Substitutions in a minibinder against POP5

The binder covers a surface of the ribonuclease P/MRP protein subunit POP5, from Apocrita, where strands and helices meet. The strands present lysines and tyrosines, a neighboring helix adds a leucine and a phenylalanine, and a helical stretch near the end of the chain offers nonpolar side chains flanked by glutamates. All structures and outcomes here are computed, and none reflects a measured affinity.

Target sequence: MVRFKNRYITFKITLGDKSNKPLQLKITTLHVAIQQKVQQLYGDFGVAAIKAGFTAKYCNIHTKIALVKTRHGPHKFLLKAIPLINDIAGRLVSIEILYVGATLKHCFLFIKKYQQQELERVWNTLKTERERKNMENALMTLTPVMKELG

Starting binder, 71 residues: MSNKERYLRYAGMTADNFGMEDGDKEKFLKMIEDDGVTADEIKNFLRENGYDEELQEIMAMMIMELMKKFQ

The predicted pose of the binder on its target:
Amino acid sequence: MVRFKNRYITFKITLGDKSNKPLQLKITTLHVAIQQKVQQLYGDFGVAAIKAGFTAKYCNIHTKIALVKTRHGPHKFLLKAIPLINDIAGRLVSIEILYVGATLKHCFLFIKKYQQQELERVWNTLKTERERKNMENALMTLTPVMKELG
Amino acid sequence: MSNKERYLRYAGMTADNFGMEDGDKEKFLKMIEDDGVTADEIKNFLRENGYDEELQEIMAMMIMELMKKFQ
Repeated sequence: MVRFKNRYITFKITLGDKSNKPLQLKITTLHVAIQQKVQQLYGDFGVAAIKAGFTAKYCNIHTKIALVKTRHGPHKFLLKAIPLINDIAGRLVSIEILYVGATLKHCFLFIKKYQQQELERVWNTLKTERERKNMENALMTLTPVMKELG
Repeated sequence: MSNKERYLRYAGMTADNFGMEDGDKEKFLKMIEDDGVTADEIKNFLRENGYDEELQEIMAMMIMELMKKFQ
């Protein structure tokens, strides 16, 4: 029996400036940015609506893919707020929602597929050891989970 | 880089991705350096340090798979 349903929102953060400096992306920074945008759009009502179930669960600084958990229903505030965030840690960003799932497992299955498609798209353009190391890091921090959950 | 070094590097990055606090991360990495660490010990560590059950399950699975991969 399911008394409360959760939704997990998966999204990608893209830097909007030309700086080569890494985005200082942390789960706590992400949580604050989303809550502030909900406050801006919906006031105290919106923040109260998401408070009980809103948790930032995953934030990969290499791929800039992140995942948040929320209750079903209040998740609609996040679906509106997240794409409207244009600043994280003082950096210009744009955010695209990639997937909304009912379980954490489904979201990580999506992330694995998405990242594999990205690797296939850019494989022949990875020319430096740093670029290859970054791609390896992204894949390694996710792939083991997918085998055990599947 | 040795397999042990790769294992600890990826485990540390995994901890970061899921928001483990820096102090907890240092203790965590020392615990999992031991080849005998079990999934239950990982879950217990995370529970004792205030991490939720979903993170306990996912981190344990990811670390055990990393251990297997880098034997």

The binder faces the target with helix 1, helix 4 and the loop before helix 4. Each variant is made from the current lead, initially the starting binder, and compared with it.

R9K changes a helix 1 arginine that lies close to the like-charged target K133. The substitution is computed to be favorable and is carried forward. K9 makes no steady target contact in this model, while binder E65 gains packing against target E148. Relief of repulsion is a plausible reason, since the lysine, though still positive, no longer sits near K133.

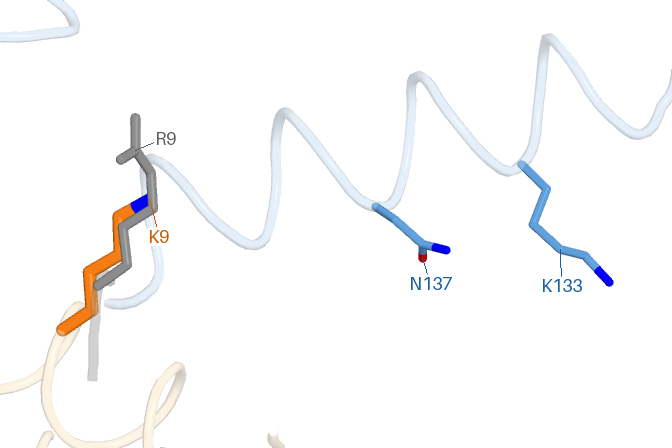
R9K beside target K133 and N137, with the old side chain in gray, the new one in orange and target residues in blue. Only one of the repeated predictions is pictured each time, with dashes for its possible hydrogen bonds; the text counts only contacts that most of the models share.

D52W and E54F replace neighboring acids with aromatics. Loop residue D52 forms a salt bridge with target K57. E54, on helix 4, pairs with target K57 and K69, hydrogen bonds to target Y8, and rests against that tyrosine and target L104. Predicted binding is greatly reduced, and the model cannot place the binder with confidence. Losing the charges that complement the lysines probably matters, as may the added bulk, but the two effects cannot be separated.

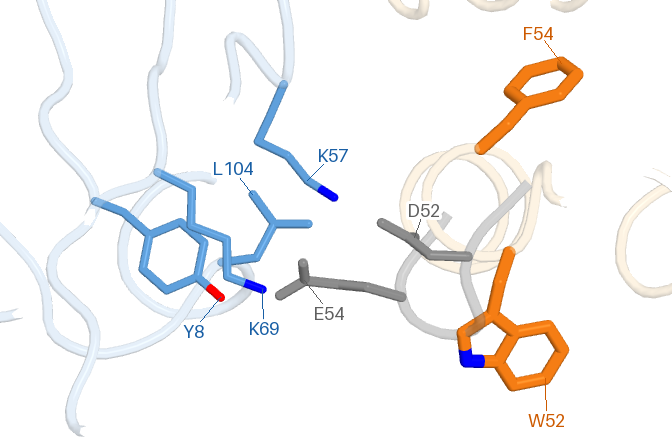
D52W and E54F laid onto the earlier design's pose, with target Y8, K57, K69 and L104.

E65S shortens a helix 4 glutamate that lies against target E148. By the model, this variant is more likely to bind, and it becomes the current lead. S65 sits against target P144. A small neutral side chain probably helps by ending the close approach of two acids.

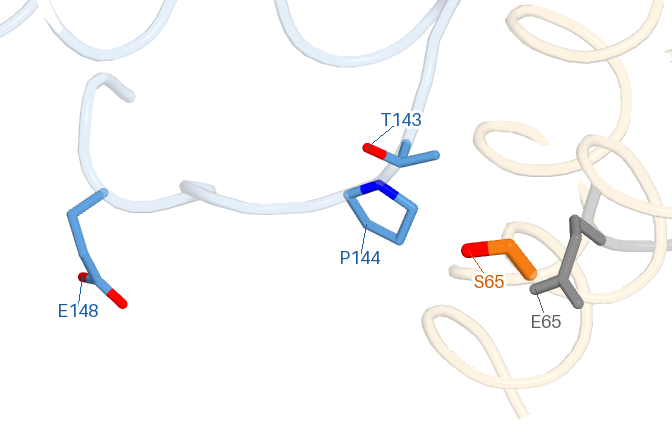
E65S with target T143, P144 and E148.

F18W enlarges a helix 1 ring that contacts target Y58 and F108, while I58D puts an acid in place of a helix 4 isoleucine that also meets F108. The pair is computed to be strongly unfavorable, and no reliable binding arrangement emerges. Tryptophan may crowd the site, and aspartate would be costly to bury against an aromatic ring. Either could be responsible.

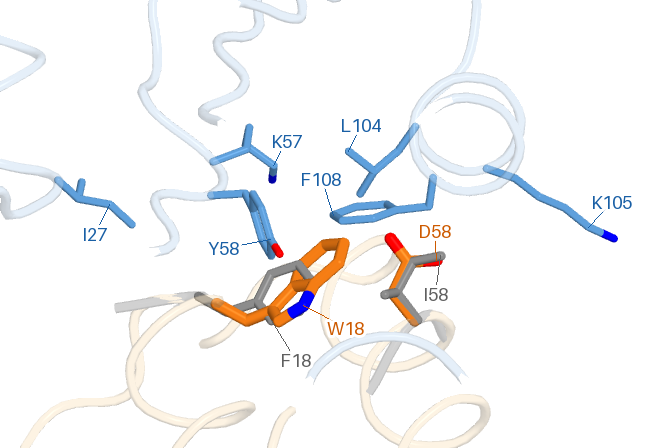
F18W and I58D laid onto the earlier design's pose, with target I27, K57, Y58, L104, K105 and F108.

E54A trims the glutamate that engages target Y8, K57, K69 and L104 to a methyl group. Predicted binding is sharply reduced, leaving the binder's placement uncertain. Alanine offers neither hydrogen bonds nor salt bridges through its side chain, so this single change suggests that E54 helps fix the binder's position.

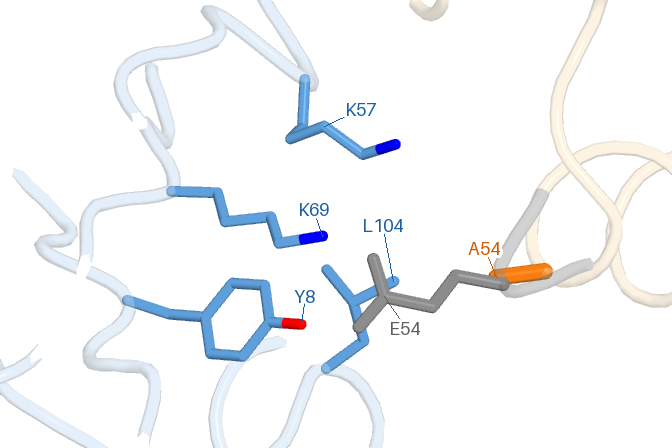
E54A with target Y8, K57, K69 and L104.

F18L exchanges the ring that meets target Y58 and F108 for a smaller aliphatic group. The variant is less likely to bind, by the model. L18 only grazes target I27, K57, Y58 and F108, although binder E54 gains packing against K57. Leucine seems too small to fill the space that phenylalanine occupies.

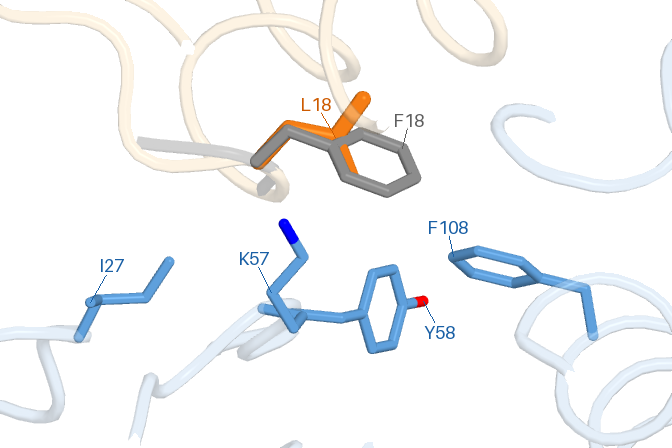
F18L among target I27, K57, Y58 and F108.

E54I puts a branched nonpolar side chain where glutamate bonds with target Y8, K57 and K69 and touches target L104. It is computed to be highly unfavorable. I54 lies against target L104 and K105, and the pose shifts: binder I58 now reaches target P144 and M146, and binder M61 also meets P144. Nonpolar packing apparently cannot replace the polar interactions that hold helix 4 in register.

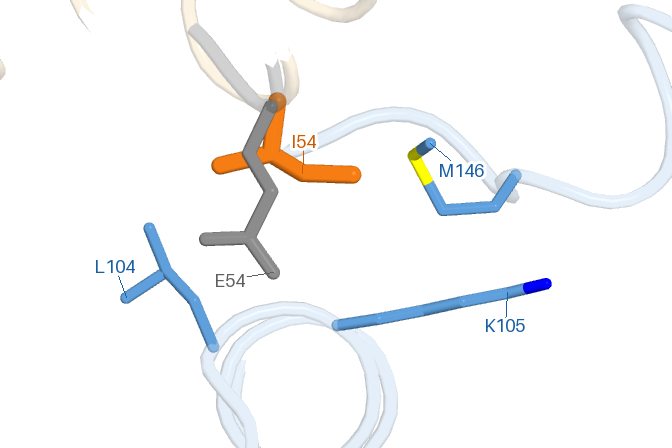
E54I with the old binder laid onto the new pose, showing target L104, K105 and M146.

L55E and K69Y alter opposite ends of helix 4, where binder L55 has no steady target contact and binder K69 rests on target M140. Predicted binding is greatly improved, and both substitutions enter the current lead. E55 packs against target K57 and forms a salt bridge with it, while Y69 covers target M140 and P144. Nearby contacts reorganize. Binder D52 gains a salt bridge to target K69, binder E54 trades its salt bridges for a hydrogen bond to the backbone of target L104, and binder I58 reaches target K105. An extra acid by the lysines and a broad ring on the nonpolar patch both make chemical sense, but neither is tested alone.

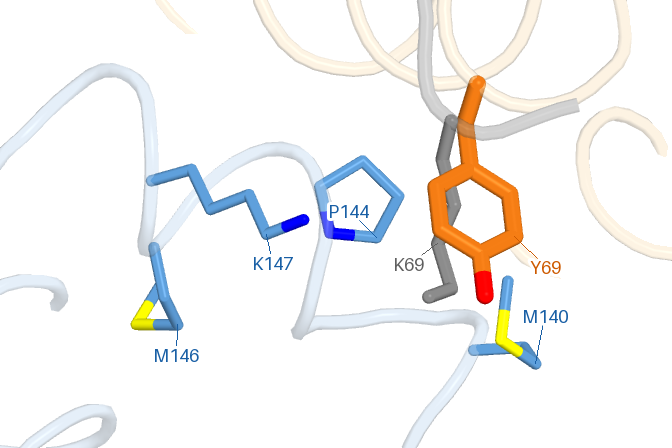
Binder K69Y with target M140, P144, M146 and K147.

T14Y places a large ring at a helix 1 position that has no consistent contact with the target. By the model, the variant is far less likely to bind. Y14 hydrogen bonds to the backbone of target M140 and leans on target T141, and binder Y10 gains a hydrogen bond to target N137. These added contacts do not explain the loss, though crowding is possible.

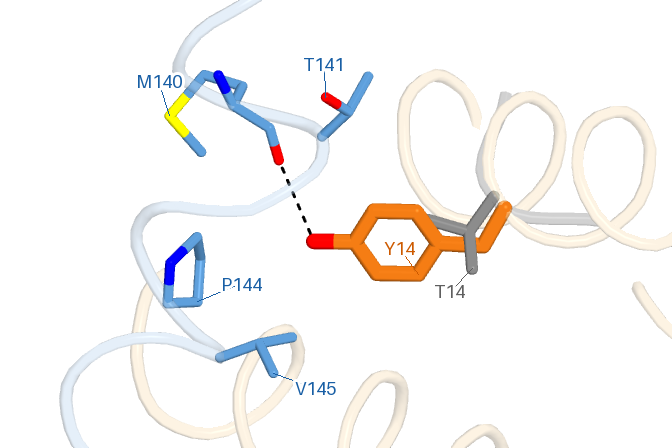
T14Y with target M140, T141, P144 and V145.

Y10E replaces a helix 1 tyrosine that hydrogen bonds to target E136 and lies across target N137 and M140. Predicted binding is essentially unchanged, and the current lead keeps Y10. E10 only brushes target T141, binder M13 loses contact with target N137, and binder F70 leaves target M140. The tyrosine's contacts therefore appear dispensable.

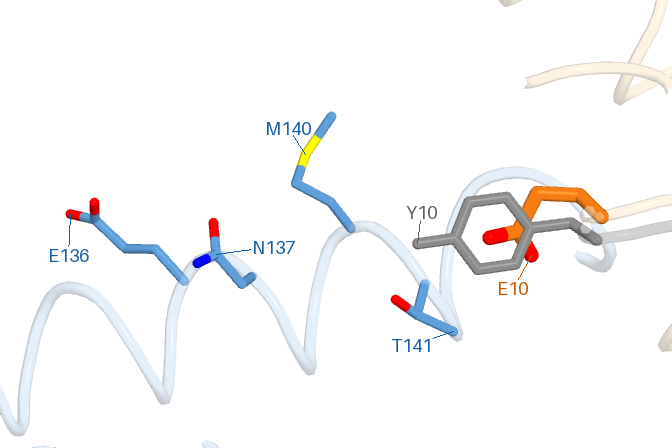
Y10E with target E136, N137, M140 and T141.

E53V and L66P both fall in helix 4, where E53 has no steady target partner and L66 touches target P144. Together they are computed to be very unfavorable. V53 stays clear of the target and P66 still meets P144, but binder Y69 and F70 lose target M140, with Y69 gaining target K147. Binder Y10 moves from target N137 to T141. Proline lacks the backbone hydrogen bond donor that a helix needs and may distort this end, though a contribution from valine cannot be excluded.

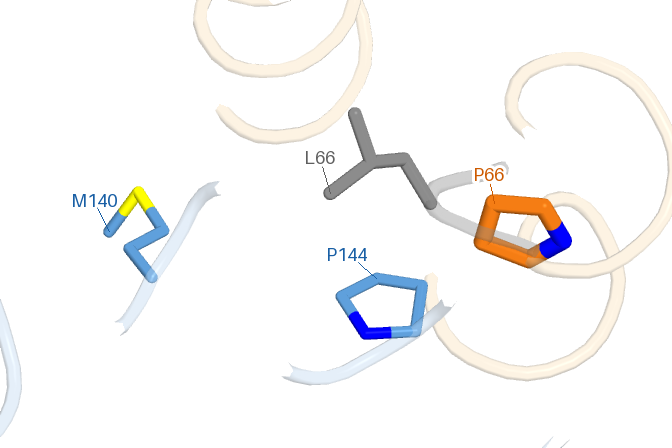
L66P with target M140 and P144.

Y10V and N17D change helix 1. Y10 contacts target E136, N137 and M140, while N17 lies against target Y58 and N60 and shares a backbone hydrogen bond with target C59. Predicted binding is reduced. V10 meets target M140 and T141, and D17 keeps the asparagine's contacts while adding a hydrogen bond to N60. Binder M13 and F70 lose target N137 and M140, respectively. Because Y10E tolerates those same losses, the new charge at position 17 is a suspect, but it is not isolated.

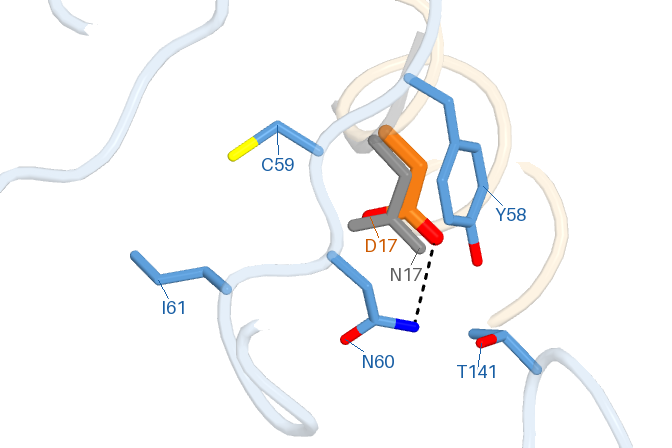
N17D with target Y58, C59, N60, I61 and T141.

M62E introduces a charge on helix 4 where methionine contacts target F108 and V145, and Y69F removes the hydroxyl from the ring over target M140 and P144. This variant is much less likely to bind, by the model. E62 turns to target L142 and a salt bridge with target K112. F69 contacts target M140, T143, M146 and K147, and binder M61 loses target E148 and L149. Giving up methionine's nonpolar packing seems the likelier cause, although the role of Y69F remains unresolved.

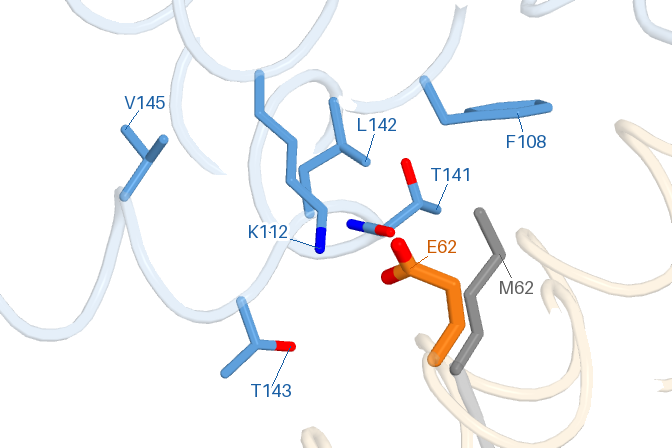
M62E with target F108, K112, T141, L142, T143 and V145.

L66F enlarges the helix 4 residue on target P144. Predicted binding stays about the same, so L66 is retained. F66 reaches target T141 as well as P144. Binder Y10 gains a hydrogen bond to target N137 and binder M61 meets target V145, while binder I58 loses target K105. There seems to be room for a ring here, with no net benefit.

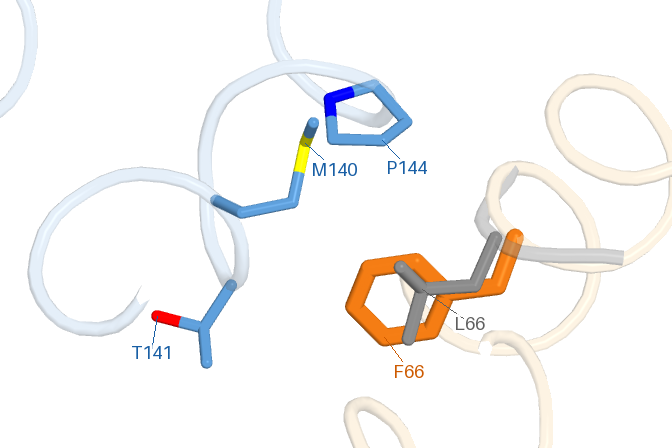
L66F with target M140, T141 and P144.

F18L is now made in the lead that carries E55 and Y69, where F18 still meets target Y58 and F108. It is computed to be strongly unfavorable, a larger penalty than before. L18 again makes only glancing contact with target I27, K57, Y58 and F108. Binder E54 takes over the salt bridge to target K69 from binder D52 and loses its hydrogen bond to target L104. Target N137 gains a hydrogen bond from binder Y10 but loses contact with binder M13. The phenylalanine may thus support the neighboring polar network as well as fill its own site.

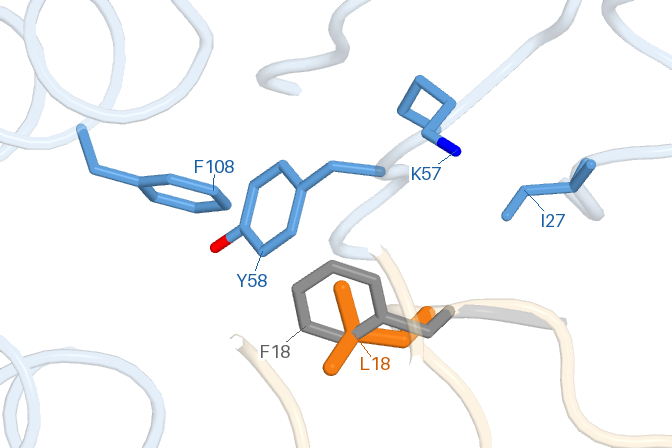
F18L beside target I27, K57, Y58 and F108.

S65K lengthens the helix 4 serine that sits against target P144 and V145. Predicted binding is reduced. K65 contacts target V145 and E148 and forms a salt bridge with the latter, but leaves P144. Since serine outperforms both glutamate and lysine, small size or neutrality seems to matter more here than complementary charge.

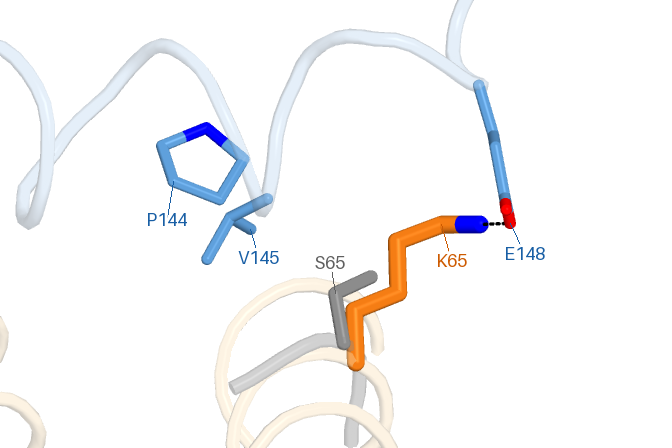
S65K with target P144, V145 and E148.

M61L changes a helix 4 methionine that rests on target E148 and L149. The substitution is computed to be roughly neutral and is not carried forward. L61 has no steady target contact, which suggests that the methionine's packing contributes little.

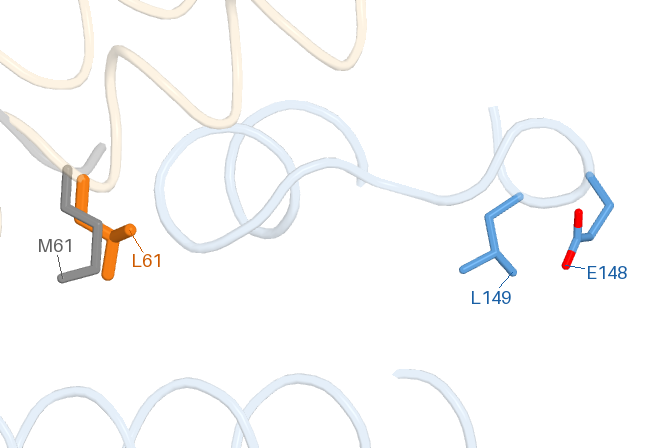
M61L with target E148 and L149.

M61A removes most of that same side chain from beside target E148 and L149. Predicted binding is again about unchanged, and the current lead stands. A61 merely skims target V145 and L149, consistent with a tolerant position at the rim of the interface.

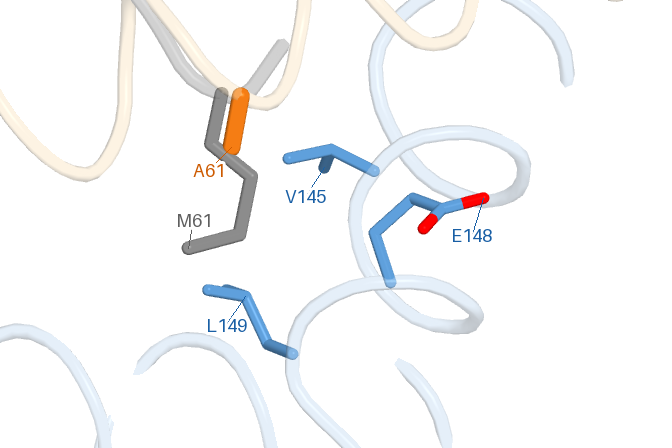
M61A with target V145, E148 and L149.

The best design overall carries R9K, L55E, E65S and K69Y. Its predicted binding is greatly improved over the start, and its interface is modelled with confidence. In this complex, binder K9 also hydrogen bonds to target N137.

Final sequence: MSNKERYLKYAGMTADNFGMEDGDKEKFLKMIEDDGVTADEIKNFLRENGYDEEEQEIMAMMIMSLMKYFQ

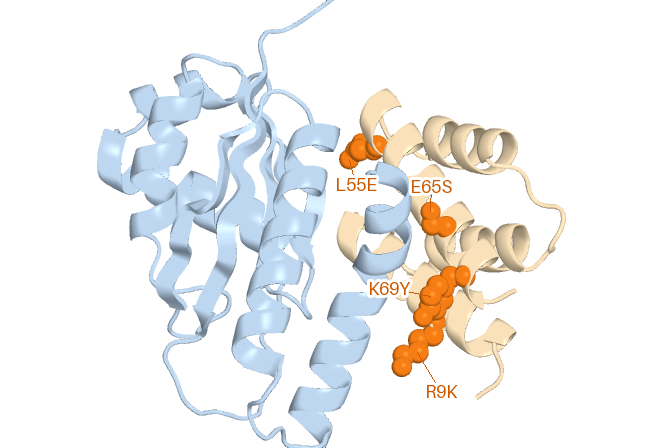
The whole final complex, with the target in pale blue, the binder in pale orange and side chains that differ from the start as orange spheres.

The predictions favor a binder that sets an acidic cluster beside a nonpolar center. Binder D52 and E55 complement the target's strand lysines, while binder E54 hydrogen bonds to target Y8 and the backbone of target L104. Binder F18 fills the site at target Y58 and F108. Single substitutions give the clearest support for keeping E54 and F18. Paired substitutions suggest, less directly, keeping binder I58 and M62 nonpolar around target F108 and binder N17 neutral beside the strand.

Along the target's last helical stretch, the predictions favor lysine over arginine at binder position 9, a small neutral residue at 65, and tyrosine at 69, whose benefit is seen only together with E55. Binder positions 10 and 61 tolerate change, and 66 accepts leucine or phenylalanine. The models argue against nonpolar replacements at 54, a smaller side chain at 18, a bulky ring at 14, long charged residues at 65 and, probably, proline within helix 4.